# Editing a nanobody against a Caldisphaera transcriptional regulator

The target was a putative transcriptional regulator from Caldisphaera, possibly a single domain of it, and the binder was a 112-residue nanobody.

Target sequence: MSQDKCELTQNLWEKLAKKWTLAVVYNLGKSNGSGFNELKNNIGNISPSSLVERLTELESMGIIKREVIPNKPPRVLYKLTKKGEELYNILDQLVSWYLKNSEVIIGNKEIA

Starting nanobody: EVQLVESGGGLVQAGGSLRLSCVASGIDISDDALAWYRQPPGNERDWVATIYQDEIDYADSVKGRFTVSRDNAKNTLYLQMNSLEPEDTATYYCWDINYYIWGQGTLVTVSS

The predicted pose of the binder on its target:
């Protein structure tokens, strides 16, 4: 049992802790579906190839799905699955924790 | 209706050059993320390069030898391949990531 959990935890880190992976999930959770360009722009400095790789991996894990909207021409949107929404809720709690603690870690924020 | 058509493949000696074209019809690719992939005989499809606006990424195996460009007026994506090696032998595909449309592919054979 502990060996199985240890292997599952290692797989978790190997898959989900890659740079940008959780940012993709989080950004999709804040929207009701995003196309590739919108998602790239919302995340910011992710390269196009990195975004493709992350979307492919998340789709294969069943965390996101690709939806074809019947337009002319058809549009492709990425959305969270039910499993992906559960992950998003965990991430949103993590973000909330960080924001509550950020004044200690970051200090006062100067914004114009 | 909506399609991508690759051309420019063929037989070339090692050290030679080829220029592949991918002409899009039925869609405007000007603002799209686009990619080149290749499938060596008997193998899985491998990423070659991705372009989005001014951002271009290359696989390590082709960096410095391959160049991606785009001509929006001709609705065409290009792959300039220099210093070709036998390991570059593959069917080359273009992909419009935004519309999730693949071309039919063009075969490149590099002989020793």
């Amino acid at each position: 049992m502990s060996q199985d959990k240890c292997e599952l935890t290692q797989n978790l880190w190997e898959k989900l802790a890659k740079k940008w992976t959780l940012a993709v999930v989080y950004n999709l959770g804040k929207s009701n579906g995003s196309g590739f360009n919108e998602l790239k722009n919302n995340i910011g400095n992710i390269s196009p190839s990195s975004l493709v790789e992350r979307l492919t991996e998340l789709e294969s894990m069943g965390i996101i799905k690709r939806e074809v909207i019947p337009n002319k021409p058809p549009r492709v949107l990425y959305k969270l699955t039910k499993k992906g929404e559960e992950l998003y809720n965990i991430l949103d709690q993590l973000v909330s924790w960080y924001l509550k603690n950020s004044e200690v870690i970051i200090g006062n924020k100067e914004i114009a | 209706e909506v399609q991508l058509v690759e051309s420019g493949g063929g037989l070339v000696q090692a050290g030679g050059s080829l220029r592949l074209s991918c002409v899009a019809s039925g869609i405007d690719i000007s603002d799209d993320a686009l990619a080149w992939y290749r499938q060596p005989p008997g193998n899985e499809r491998d990423w070659v390069a991705t372009i989005y606006q001014d951002e271009i990424d290359y696989a390590d195996s082709v960096k410095g030898r391959f160049t991606v460009s785009r001509d929006n007026a001709k609705n065409t994506l290009y792959l300039q391949m220099n210093s070709l090696e036998p390991e570059d032998t593959a069917t080359y595909y273009c992909w419009d990531i935004n519309y999730y449309i693949w071309g039919q592919g063009t075969l490149v054979t590099v002989s020793s």

The target's site comprised helix residues F36, N37, K40, N41, P48, S49 and V52, strand residues R66, R75, V76 and Y78, and loop residues S47, P73 and P74. Numbering runs sequentially along each chain and follows no antibody scheme.

Each round applied a pair of edits to the baseline, the best design up to that point. All structures and outcomes came from computation, and none was measured by experiment.

## The CDR loops and the target's prolines

Round 1 combined D31K and Y99F, and the predicted effect on affinity was strongly detrimental. Binder D31, in CDR1, had hydrogen-bonded through its backbone to target N37, while binder Y99, in CDR3, had rested against target P73 and P74. The edits reversed a charge and removed a hydroxyl. The variant could not be placed reliably on the target, so its contacts could not show which change mattered.

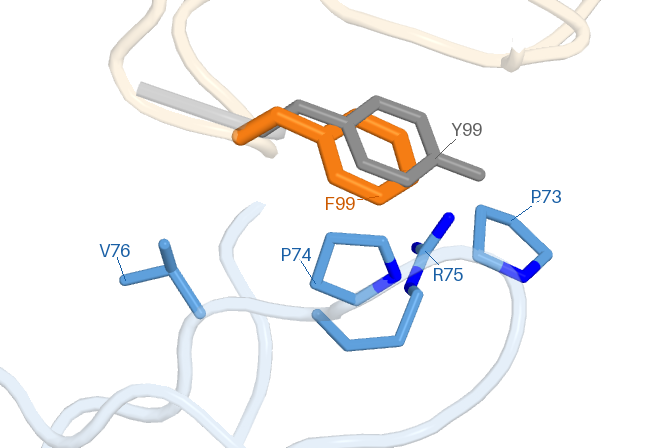
Y99F beside target P73, P74, R75 and V76, with the old side chain in gray, the new one in orange and target residues in blue. The close-ups each come from a single predicted structure, whose polar contacts are dashed; only those that persist from model to model count as bonds in the text.

In round 2, introducing I27P and D57N greatly decreased predicted affinity. Binder I27 had touched target P73, and binder D57, in CDR2, had hydrogen-bonded to target S47 and S49. No dependable pose remained. Proline may have distorted CDR1, or a neutral amide may have been a weaker partner than a carboxylate for the serine hydroxyls.

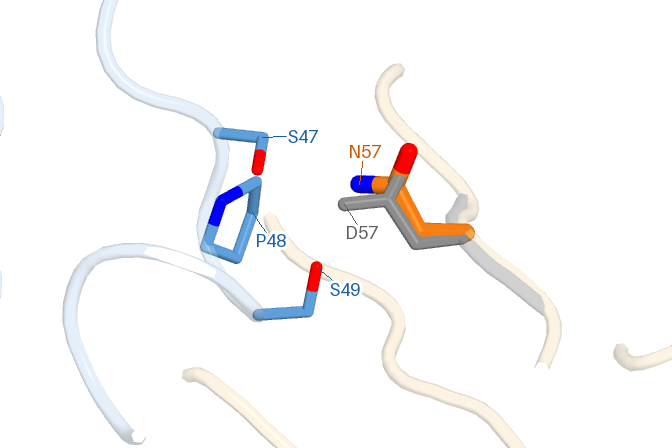
D57N near target S47, P48 and S49, with the variant laid onto the baseline pose.

Round 3, D31L with Y52Q, was predicted to bind far more loosely than the baseline. The ring of binder Y52 had lain against target N37, K40 and P48, a broad contact that a flexible glutamine would struggle to reproduce. Leucine also put a nonpolar group near target N37. Either edit could account for the lack of a well-defined complex.

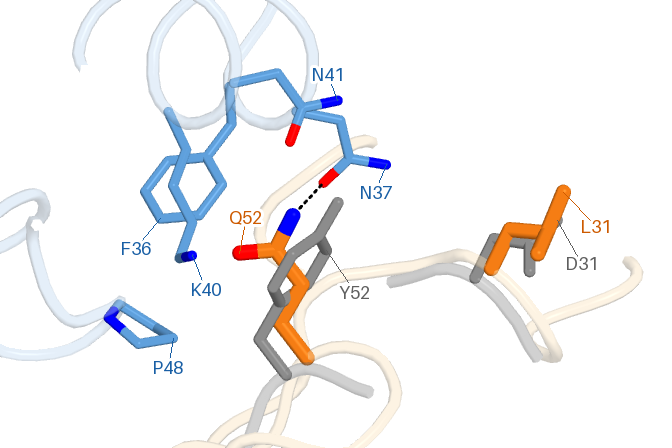
Y52Q and D31L with target F36, N37, K40, N41 and P48.

Round 4 paired Y99F with Y100F, and the computed effect on affinity was severely detrimental. Binder Y100 had both leaned on target R66 and hydrogen-bonded to it. Although the edits removed only hydroxyl groups, the variant had no trustworthy pose. Losing the bond to the arginine was a plausible cause, but Y99F had also been present in round 1 and could not be cleared.

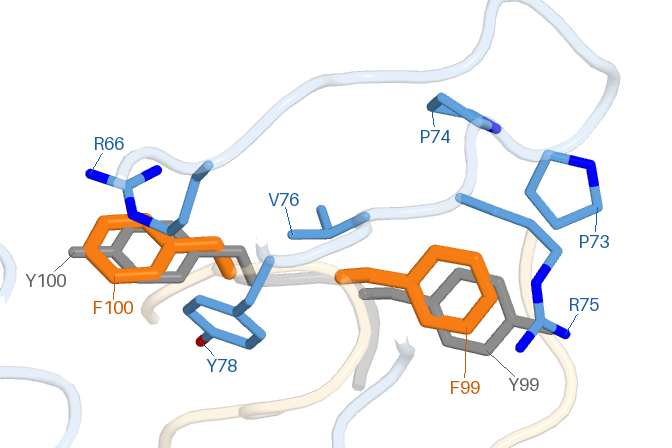
Y99F and Y100F with target R66, P73, P74, R75, V76 and Y78.

## CDR2 and the target's serines

Introducing E55Y and D57N in round 5 sharply lowered modelled affinity. Binder E55 had formed a salt bridge with target K40 and lain against target P48. The pair removed negative charges facing both that lysine and the target's serines, which may explain why no convincing complex emerged.

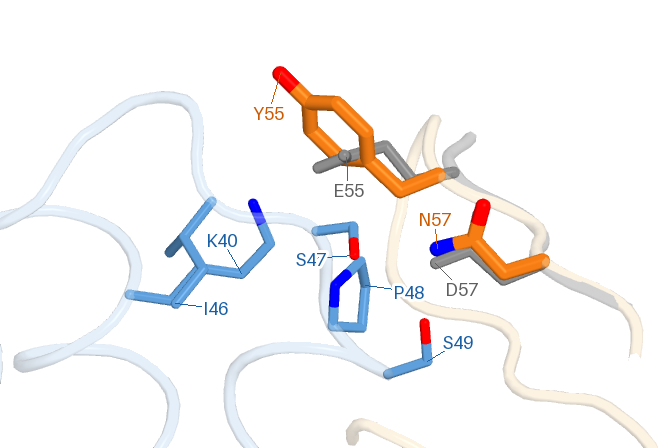
E55Y and D57N near target K40, S47, P48 and S49, with the variant superimposed on the baseline pose.

Round 6, A33D with D57Y, was expected to bind much more weakly than the baseline. The methyl group of binder A33 had sat against target F36, an aromatic surface ill suited to a charged aspartate. At binder position 57, a bulky ring replaced the compact partner of the target's serines. Both were plausible liabilities, though the pose was too uncertain to tell them apart.

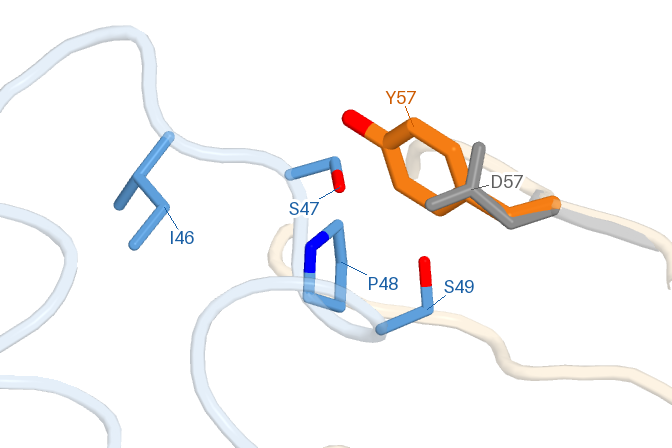
D57Y near target I46, S47, P48 and S49, with the variant laid onto the baseline pose.

## CDR3 and the target's strands

Round 7 combined D31N and Y100D, with essentially no effect on affinity expected. Binder N31 kept the backbone hydrogen bond to target N37, and binder D100 replaced the tyrosine's hydrogen bond and packing with a salt bridge to target R66. Elsewhere, binder N98 gained a backbone-to-backbone hydrogen bond with target V76, and binder Y99 gained a hydrogen bond and packing with target R75. The gains apparently did no more than offset the losses, and the starting design remained the baseline.

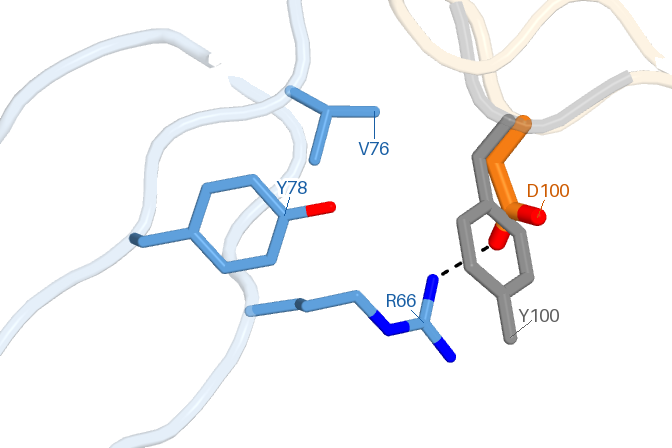
Y100D with target R66, V76 and Y78.

In round 8, introducing E55D and Y100K greatly reduced predicted affinity. Aspartate kept the charge at binder position 55 but shortened its reach toward target K40. Lysine placed a positive charge where the tyrosine had met target R66. Repulsion or a strained salt bridge could have been responsible, but there was no reliable pose to inspect.

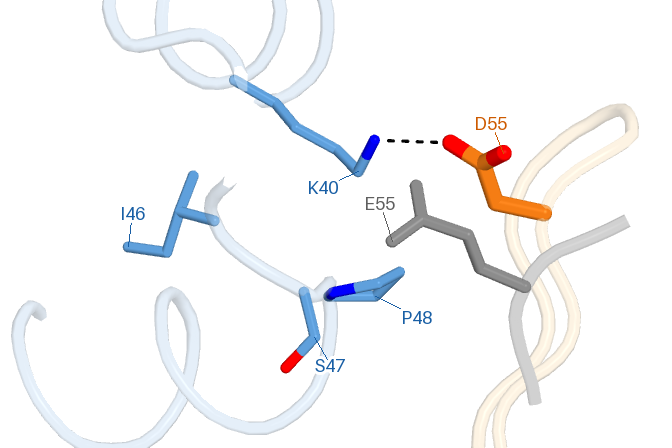
E55D with target K40, I46, S47 and P48.

Round 9, Y99N with Y100P, was modelled as binding far more loosely than the baseline. The edits removed the rings that had covered target P73, P74 and R66, and proline also restricted the CDR3 backbone. Lost packing and an altered loop shape may both have contributed to the variant's uncertain placement.

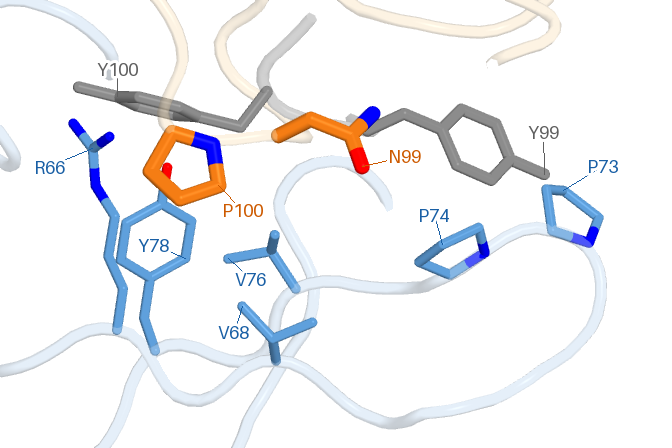
Y99N and Y100P with target R66, V68, P73, P74, V76 and Y78.

Round 10 paired W95L with Y100V, and the predicted effect on affinity was heavily detrimental. Binder W95 had made a nonpolar contact with target V52. Both replacements were hydrophobic but smaller than the original rings, and valine's side chain could not hydrogen-bond to target R66. No credible pose was found, suggesting that hydrophobicity alone was insufficient at one or both positions.

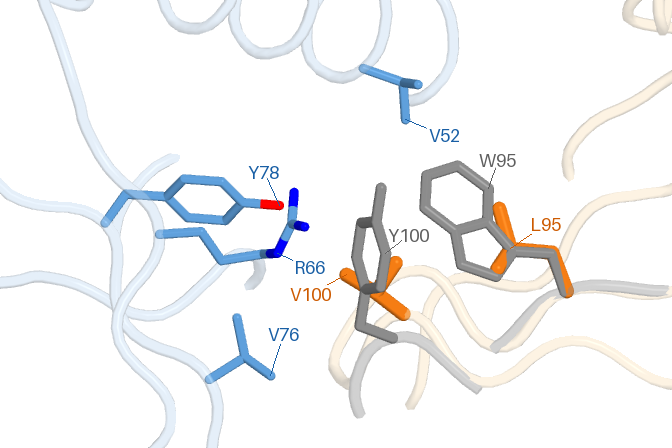
W95L and Y100V near target V52, R66, V76 and Y78, with the variant superimposed on the baseline pose.

## CDR2 and its partner loops

Introducing D57E and Y99M in round 11 increased predicted affinity. Binder E57 kept the hydrogen bonds to target S47 and S49 and added one to the backbone of target S49. Its extra methylene probably extended the carboxylate's reach, whereas asparagine and tyrosine had discarded the charge. Binder M99 still touched target P74, though no longer P73. Neither edit was tested alone, so the credit belonged to the pair, and both entered the baseline.

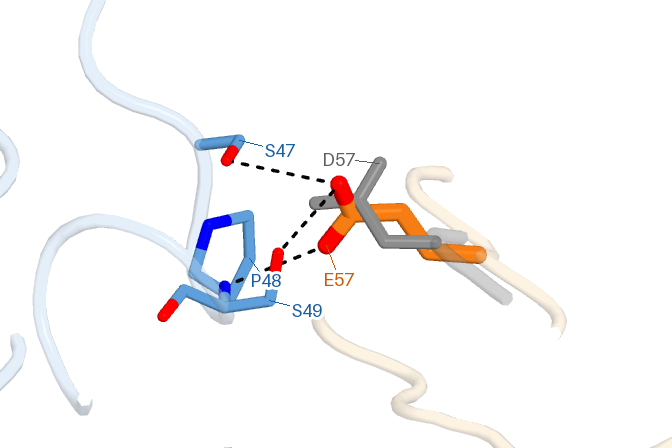
D57E with target S47, P48 and S49.

Round 12, A33P with E55Q, was predicted to bind much more weakly than this new baseline. Glutamine preserved the length of binder E55 but lacked the charge for a salt bridge with target K40. Proline constrained the binder's backbone where alanine had met target F36. With the complex poorly defined, either explanation remained open.

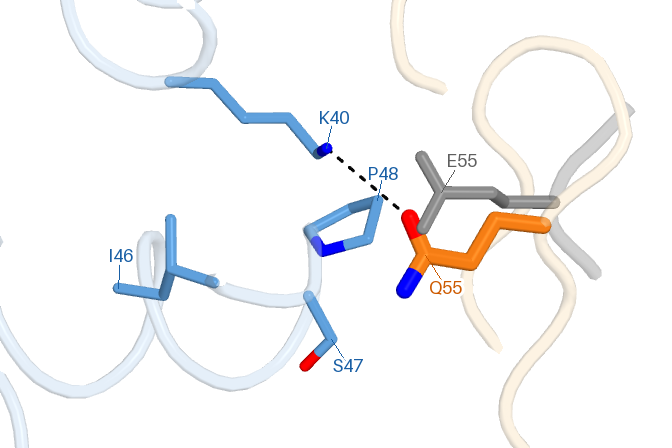
E55Q with target K40, I46, S47 and P48.

Round 13 combined E55I and N98Y, and the computed effect on affinity was detrimental. The nanobody adopted a different pose, in which binder I55 made no lasting contact and the salt bridge to target K40 was gone. Binder N98 had touched target F36 and hydrogen-bonded to target N37, whereas Y98 lay against target R66, V68 and V76. The new packing seemingly did not repay the lost polar contacts, and the edits were dropped.

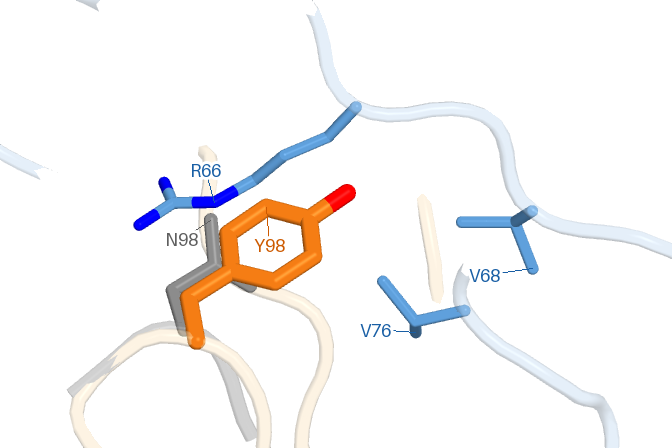
N98Y near target R66, V68 and V76, with the previous binder laid onto the new pose.

## CDR1, CDR2 and the surrounding contacts

In round 14, introducing I27V and I56L raised modelled affinity. Binder I27 had no stable contact in the round 11 baseline, and V27 restored the contact with target P73. Binder position 56 made no lasting contact before or after. Elsewhere, binder E57 settled against target S49, while target V76 gained a backbone-to-backbone hydrogen bond with binder N98 and packing from binder Y100. These conservative edits may have subtly reseated the loops, though their separate roles were unresolved. Both were carried forward.

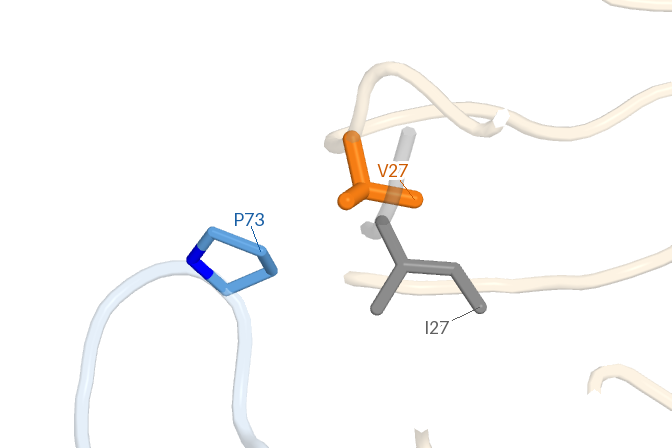
I27V with target P73.

Round 15, D32Y with E57T, was expected to bind far more loosely than the baseline. Binder D32 had formed a salt bridge with target R75, which tyrosine could not maintain. Threonine lacked the charge and reach with which binder E57 had engaged target S47 and S49. Either loss might explain the absence of a reliable pose.

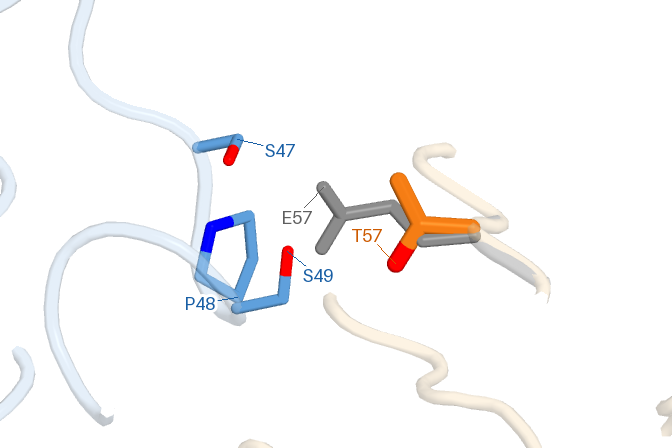
E57T near target S47, P48 and S49, with the variant laid onto the baseline pose.

Round 16 paired Y52Q with N98W, and the predicted effect on affinity was strongly detrimental. As in round 3, the binder lost the ring covering target N37, K40 and P48. A bulky tryptophan also replaced binder N98, which had hydrogen-bonded to target N37 and the backbone of target V76. Lost packing or crowding may have been responsible, but the variant could not be positioned with confidence.

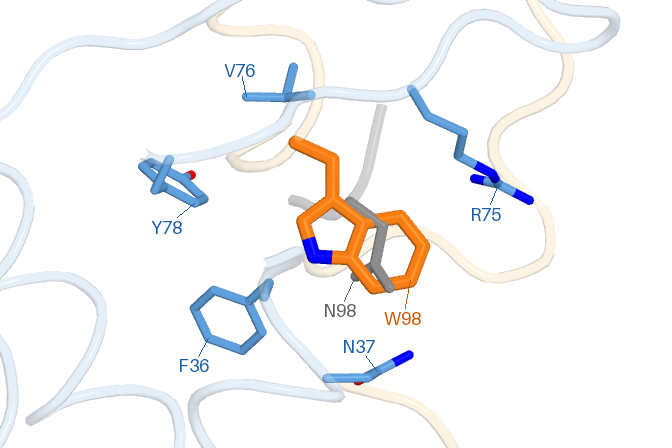
N98W with target F36, N37, R75, V76 and Y78.

## The whole interface

The best design came from round 14 and carried I27V, I56L, D57E and Y99M. It was predicted to bind far better than the starting nanobody, with moderate confidence in the modelled interface.

Final nanobody: EVQLVESGGGLVQAGGSLRLSCVASGVDISDDALAWYRQPPGNERDWVATIYQDELEYADSVKGRFTVSRDNAKNTLYLQMNSLEPEDTATYYCWDINMYIWGQGTLVTVSS

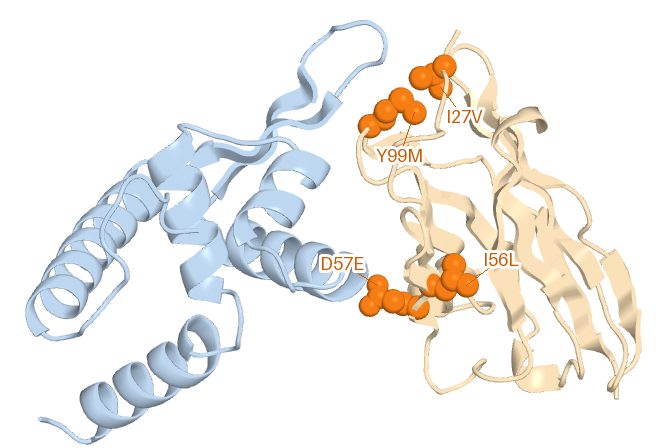
The final complex, with the target in pale blue, the binder in pale orange and side chains that differ from the start as orange spheres.

Because edits came in pairs, preferences at individual positions remained inferences. The predictions favored acidic binder residues opposite the target's basic groups and hydroxyls: E55 at target K40, D32 at target R75, and a carboxylate at position 57, glutamate in the best design, at target S47 and S49. Target R66 accepted either tyrosine or aspartate at binder position 100. Target N37 was served by binder N98 and by the backbone of aspartate or asparagine at binder position 31.

Around these polar contacts, the predictions favored aromatic binder residues Y52 over target K40 and P48 and W95 against target V52, with the small A33 and aliphatic I97 on target F36. Binder V27 and M99 suited the target's P73 and P74 loop.

The predictions disfavored pairs of edits that neutralized the CDR2 acids, placed lysine at binder position 31 or 100, introduced proline into the contact loops, shrank binder Y52 or W95, or put a large ring at binder position 98.